The target is Immunity protein 10 from Pseudomonas, possibly a single domain of it.

Target sequence: MDNKFTAICFNSSREEDALIVGFADSHDEPSEFIILQRSDEIDDQDEDLGQDTYYVEVGSPGVAGYGGLKKVEIFVDKVVFSFVEAYGWVQSLNSVQVNISSSVVESEEIFLALNDVFMGEVTLLRY

Starting minibinder: SSERLVRLLRRLAGERDLQILVVTDDVVVGAVKREDGKNAYIIVYRENGIRARYFENSESALAFLRKSKNPALKQAHTYLHFAVAAQ

Predicted complex (target, then binder):
Amino acid sequence: MDNKFTAICFNSSREEDALIVGFADSHDEPSEFIILQRSDEIDDQDEDLGQDTYYVEVGSPGVAGYGGLKKVEIFVDKVVFSFVEAYGWVQSLNSVQVNISSSVVESEEIFLALNDVFMGEVTLLRY
Amino acid sequence: SSERLVRLLRRLAGERDLQILVVTDDVVVGAVKREDGKNAYIIVYRENGIRARYFENSESALAFLRKSKNPALKQAHTYLHFAVAAQ
Repeated sequence: MDNKFTAICFNSSREEDALIVGFADSHDEPSEFIILQRSDEIDDQDEDLGQDTYYVEVGSPGVAGYGGLKKVEIFVDKVVFSFVEAYGWVQSLNSVQVNISSSVVESEEIFLALNDVFMGEVTLLRY
Repeated sequence: SSERLVRLLRRLAGERDLQILVVTDDVVVGAVKREDGKNAYIIVYRENGIRARYFENSESALAFLRKSKNPALKQAHTYLHFAVAAQ
């Protein structure tokens, strides 16, 4: 399953002990979104549960979990999130394409934000 | 229904200017102006009854929602995260 939506909102912010980066089709109760999170604290219990990495939530089809991205490709007018095939929480989701105008956010800002979330664990390409 | 949650939110806001940012069946979030002109946040939610929390900034309100194991509060985190970007 390949999902595609147009984002009018990009937000990158720190929430005390986590970095949150998100794309949404609305500022108000979005129906389509993707959020990525990275927590500062990793303990042994988090590591044992596979929660020592980034977290992803996709609004449609409404799935979430830790890890699971194969690569992310940043273009001037879109970002394509490609998932590992048959990865647990990912189920049948293959990709999420976020169309987003450079007037909303520049591709370099997206790259820096996602780089901080992924910390080298995901192939991150900028075209 | 969100009606009881919204009524409590308005009562807790009192005479302060209230901007309602999130409304779901189980969670409402509003921003109110502090005396220094910055926003504070009131979260009213259903969890073993109706509960309310006050936060002096968006970072703390968002962290509270994000860290919860309650699915309704996690959904409200998503909505608030994008709503505050518009402020």

Nothing was measured in a laboratory: every structure and outcome here is a computed prediction.

## Candidate 1: F82R and A86I

The starting design was the first reference, meaning the best design so far. On its third helix, Phe82 lay among target Cys9, Gly22, Phe23, Ala24, His27, Pro30, Phe33 and Ile35, while Ala86 touched His27. The modelled interface deteriorated sharply, leaving no reliable binding pose. A charge probably suits this largely nonpolar pocket poorly, although neither substitution was tested alone.

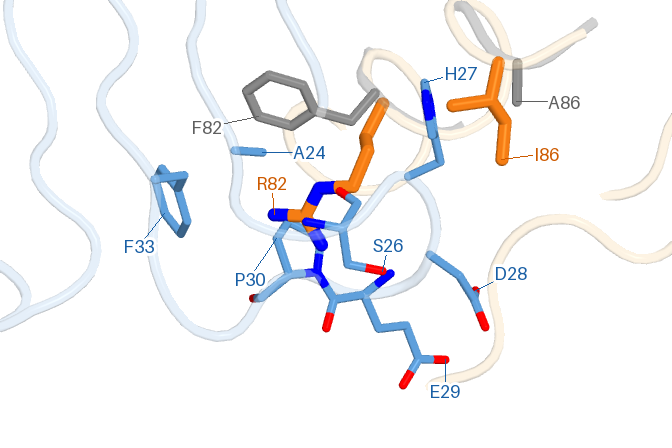
F82R and A86I overlaid on the earlier pose near target His27, Pro30 and Phe33, with old side chains gray, new ones orange and target residues blue. These views use one predicted model apiece and draw its polar contacts as dashes; a bond that most other predictions lack is treated as absent in the text.

## Candidate 2: R66Y and Y79R

Binder Arg66, on the second helix, formed salt bridges with target Glu15 and Asp17, while Tyr79, on the third, rested against Glu29 and Pro30. The calculation strongly disfavored the pair and could not place the binder with confidence. Losing a positive charge beside the acidic residues may have hurt, as may losing the ring against proline.

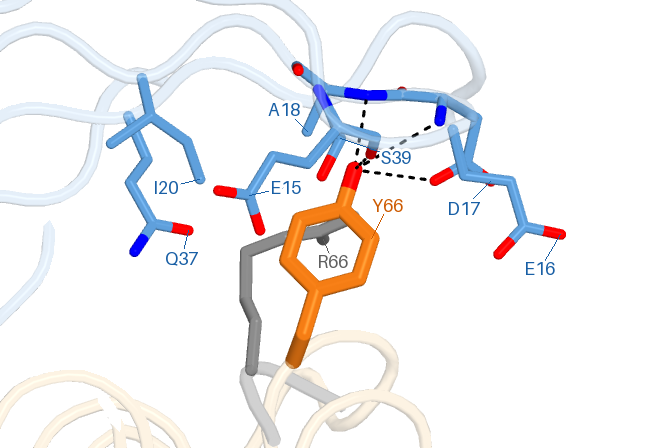
R66Y beside target Glu15, Asp17 and Gln37.

## Candidate 3: T78Y

Thr78, on the binder's third helix, touched target Phe33 and Ile35 and hydrogen-bonded to Glu57. The predicted effect was strongly negative. No dependable pose emerged, perhaps because tyrosine was too large for the space against the target's strands.

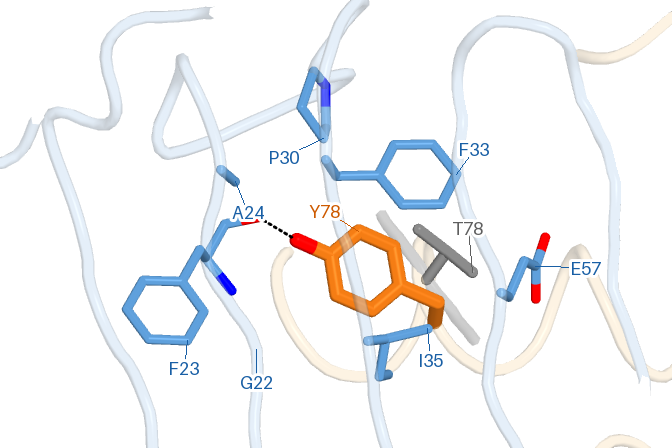
T78Y near target Phe33, Ile35 and Glu57.

## Candidate 4: Y79L and A86H

These substitutions replaced the binder's ring against target Glu29 and Pro30 and enlarged the alanine next to target His27. The modelled interface deteriorated greatly, and the pose became uncertain. Leucine may have covered the proline less well, or histidine may have crowded the target's loop.

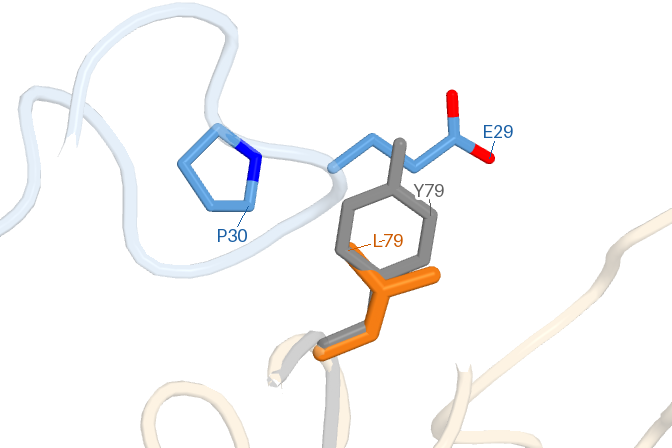
Y79L beside target Glu29 and Pro30.

## Candidate 5: S60N and H77N

Binder Ser60, on the second helix, hydrogen-bonded to target Glu16, and His77, on the third, to Glu15. The pair was disfavored by the calculation, which found no convincing pose. Asparagine can also donate hydrogen bonds, but its reach and geometry may not have suited one or both sites.

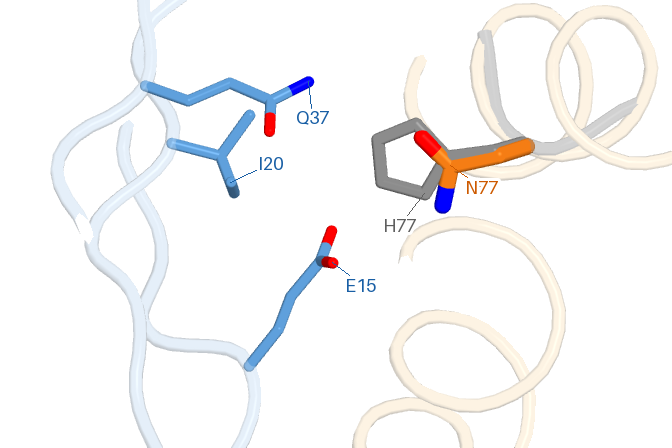
H77N overlaid on the earlier pose near target Glu15, Ile20 and Gln37.

## Candidate 6: T78V

Valine kept the shape of binder Thr78, beside target Phe33 and Ile35, but removed the hydroxyl that bonded to Glu57. The modelled interface improved greatly, and this candidate became the reference.

Val78 retained the nonpolar contacts and gave up the hydrogen bond. Burying a methyl group here was probably worth more than that bond. Together with the tyrosine result, this suggested a site for a compact, nonpolar side chain.

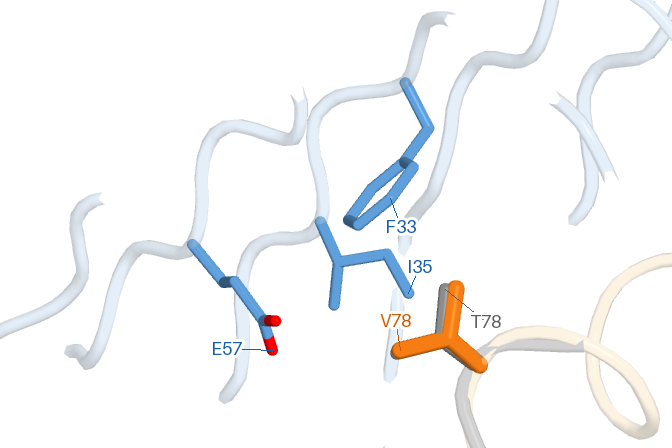
T78V with target Phe33, Ile35 and Glu57.

## Candidate 7: V23Y and A85L

Val23, on the binder's first strand, only grazed target Glu29, while Ala85, on the third helix, touched Asn11. The predicted effect was negative.

Tyr23 remained peripheral. Leu85 additionally reached target Cys9 and His27, but binder Phe82 lost its backbone hydrogen bond to His27. The added bulk may have nudged the helix, so more contact need not mean a better fit.

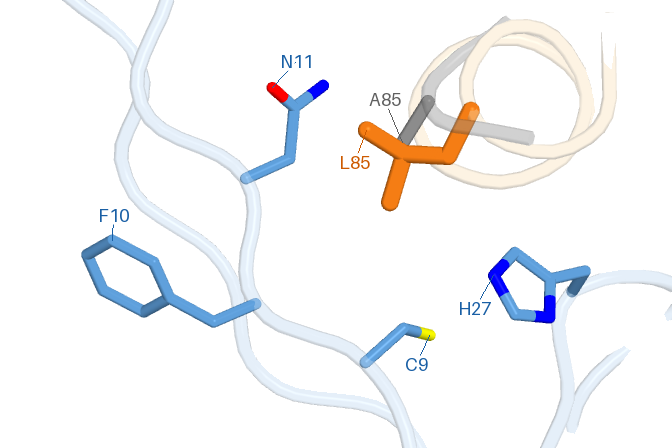
A85L among target Cys9, Asn11 and His27.

## Candidate 8: Y79L and A86P

Binder Tyr79 lay against target Glu29 and Pro30, and Ala86 against His27. With leucine and proline in their places, the modelled interface deteriorated.

Both new residues made only faint contact. Binder Gln87 reached target His27, but Phe82 lost touch with Pro30. Leucine probably replaced the flat ring poorly, and proline, which lacks a backbone NH, may have distorted the helix end.

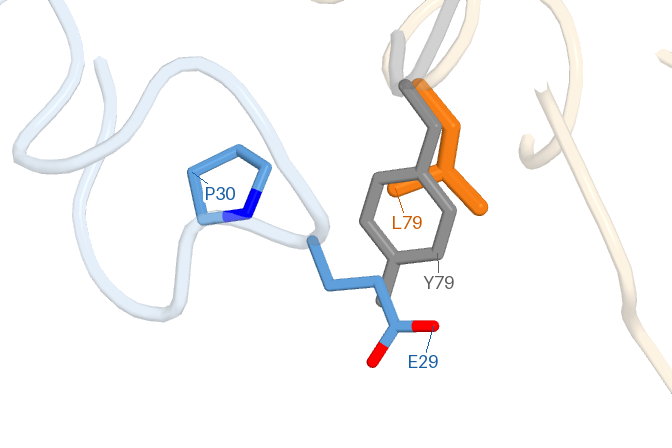
Y79L next to target Glu29 and Pro30.

## Candidate 9: L62K and F82T

Leu62, on the binder's second helix, leaned on target Glu15, and Phe82 filled the nonpolar pocket. The calculation strongly disfavored this combination and gave no trustworthy pose. Threonine would leave much of the pocket empty, though the lysine could also have contributed.

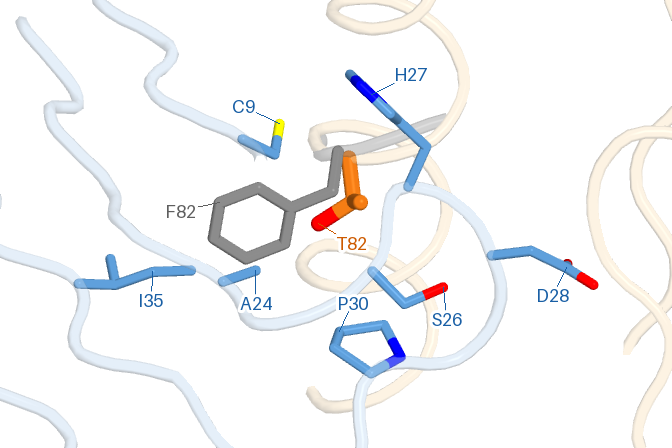
F82T overlaid on the earlier pose near target Cys9, Ala24, Pro30 and Ile35.

## Candidate 10: F64W

Phe64, on the binder's second helix, had no lasting contact with the target. The predicted effect was neutral, and the reference was kept.

Trp64 likewise stayed clear of the target, which probably explained the indifference. Binder Phe82 lost its backbone hydrogen bond to target His27 here too, so that loss alone was an unlikely explanation for candidate 7.

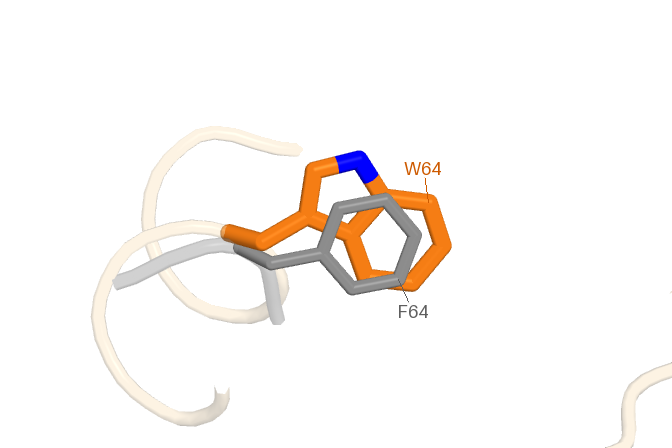
F64W, with no target residue close enough to be drawn.

## Candidate 11: E59Q and F82L

Binder Glu59, on the second helix, brushed target Arg14, Glu15 and Glu16, whereas Phe82 sat deep in the interface. The modelled interface deteriorated severely, and no reliable pose remained. Given how marginal Glu59 was, the leucine was the likelier cause: nonpolar character without the ring's shape may not be enough.

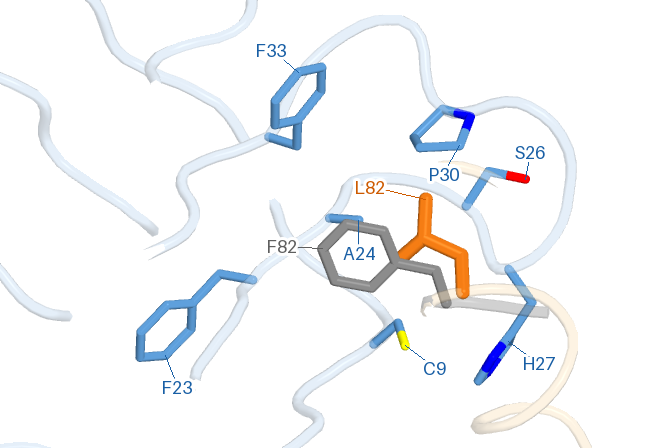
F82L overlaid on the earlier pose near target Cys9, Phe23, Pro30 and Phe33.

## Candidate 12: Y79H and A83I

Binder Tyr79 covered target Glu29 and Pro30, and Ala83, a helical turn away, shared a backbone hydrogen bond with His27. The predicted effect was strongly negative.

Both new residues kept those contacts and also reached target Asp28, His79 by a hydrogen bond to its backbone. However, binder His81 exchanged its backbone bond to target Asn11 for a side-chain one, and Phe82 lost its bond to His27 and its contact with Phe33. Gains at the rim may have unseated the helix's center.

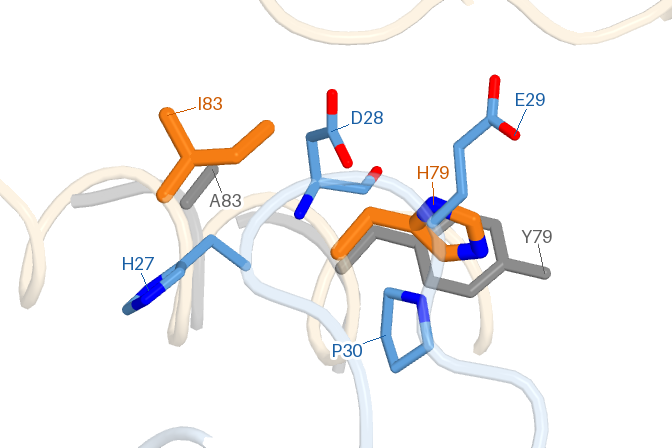
Y79H and A83I along the target loop from His27 to Pro30.

## Candidate 13: L62E

This substitution put an acid in place of binder Leu62, which rested against target Glu15. It was heavily disfavored by the calculation, and the binder's placement became uncertain. Repulsion from the run of Glu15, Glu16 and Asp17 was a likely reason, perhaps along with lost nonpolar packing.

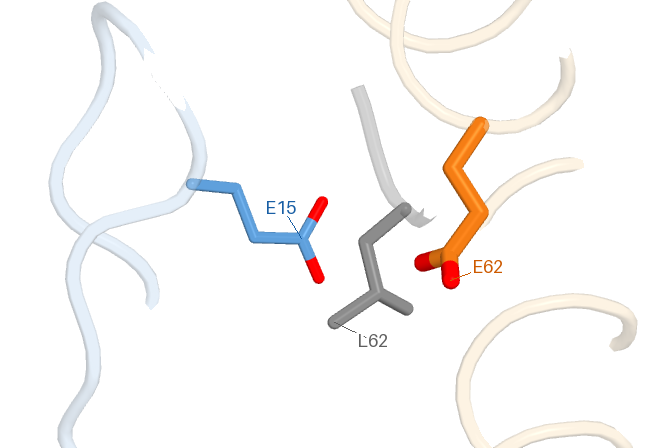
L62E beside target Glu15.

## Candidate 14: A63V and H81F

Binder Ala63, on the second helix, touched target Glu15 and Glu16. His81, on the third, lay against Asn11 and Ile20, with a backbone hydrogen bond to Asn11. The modelled interface improved, and both substitutions entered the reference.

Val63 touched the same residues as alanine, while Phe81 kept the histidine's contacts and added target Val21. Binder Val23 and Glu59 gained hydrogen bonds to target Glu29 and Glu16 respectively, and Ser60 lost its bond to Glu16. A less polar ring plausibly suited this strand surface, though its contribution was not isolated.

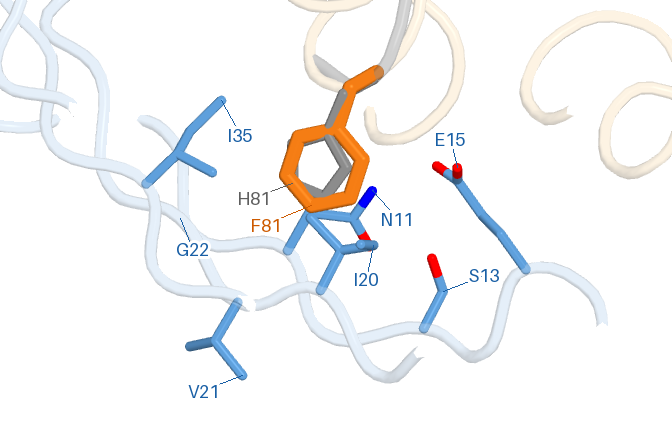
H81F among target Asn11, Ile20, Val21 and Gly22.

## Candidate 15: R11E and V63A

Arg11, on the binder's first helix, made no persistent target contact, and Val63 touched target Glu15 and Glu16. The calculation favored this pair, which became the reference.

Binder Glu11 also stayed away from the target, and the restored Ala63 kept valine's contacts. Ser60 regained its bond to target Glu16 and Phe81 reached Gly22, while the recent bonds from Val23 and Glu59 disappeared. Alanine may have suited the helix better, but the contacts did not explain any role for Glu11.

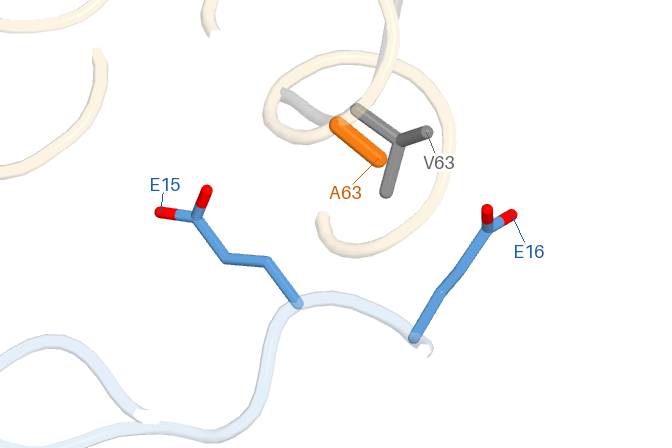
V63A beside target Glu15 and Glu16.

## Candidate 16: L62I and F81W

Binder Leu62 touched target Glu15, and Phe81 lay over Asn11, Ile20, Val21 and Gly22. With isoleucine and tryptophan there, the modelled interface deteriorated sharply.

Trp81 hydrogen-bonded to target Ser13 and Glu15 but lost the backbone bond to Asn11, and Ile62 scarcely reached Glu15. Despite new bonds from binder Val23 and His77, Arg66 lost its salt bridge to target Glu15 and Ser60 its bond to Glu16. Either substitution may have disturbed the second helix's fit against the acidic patch.

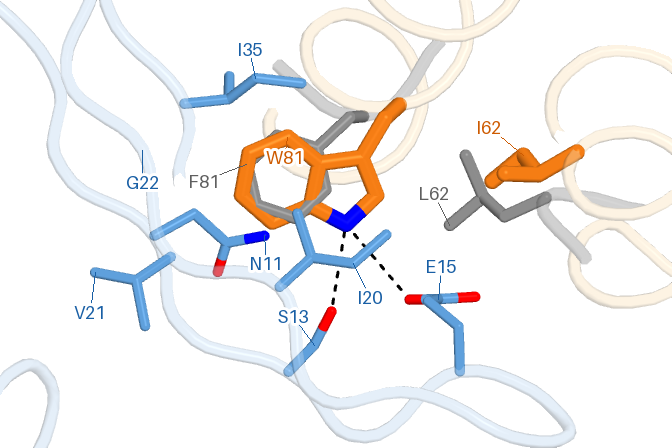
F81W and L62I near target Asn11, Ser13, Glu15 and Ile20.

## Candidate 17: F81L and F82Y

Binder Phe81 covered the target's strands around Ile20, and Phe82 occupied the adjoining pocket. The predicted effect was strongly negative, with no credible pose. Leucine may have covered too little surface, or the pocket may have lacked room or a partner for tyrosine's hydroxyl.

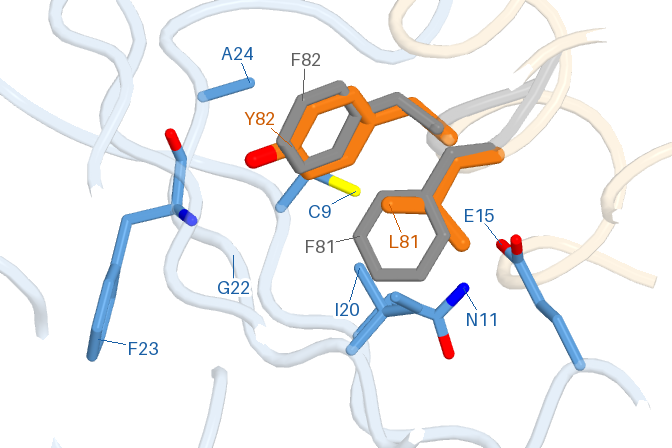
F81L and F82Y overlaid on the earlier pose near target Asn11, Ile20, Gly22 and Phe23.

## What the predictions favor

Candidate 15 was the best design overall, carrying R11E, T78V and H81F. Its modelled interface was confident and far better than the starting one.

Final minibinder: SSERLVRLLRELAGERDLQILVVTDDVVVGAVKREDGKNAYIIVYRENGIRARYFENSESALAFLRKSKNPALKQAHVYLFFAVAAQ

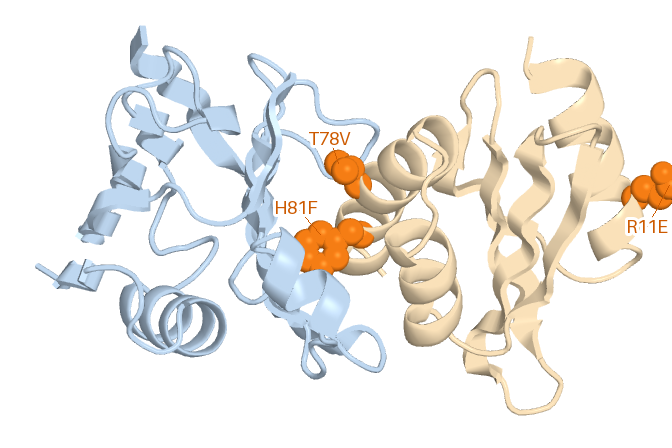
The final complex, with the target pale blue, the binder pale orange and side chains that differ from the start as orange spheres.

The predictions favored a closely fitted nonpolar face on the binder's third helix: compact Val78 against target Phe33 and Ile35, Phe81 over Ile20 to Gly22, and Phe82 in the pocket beside them. Around these, they favored keeping Tyr79 against target Pro30 and alanines at binder positions 83, 85 and 86. The target's acidic Glu15 to Asp17 was served by the binder's positive Arg66 and Lys67, hydrogen-bonding Ser60 and His77, and nonpolar Leu62 and Ala63.

The clearest things to avoid were a bulky ring at binder position 78 and an acid at 62. Every candidate that replaced Tyr79 or Phe82, or altered the three alanines of the third helix, was also disfavored, although each carried two substitutions. Throughout, a good fit appeared to matter more than added contacts.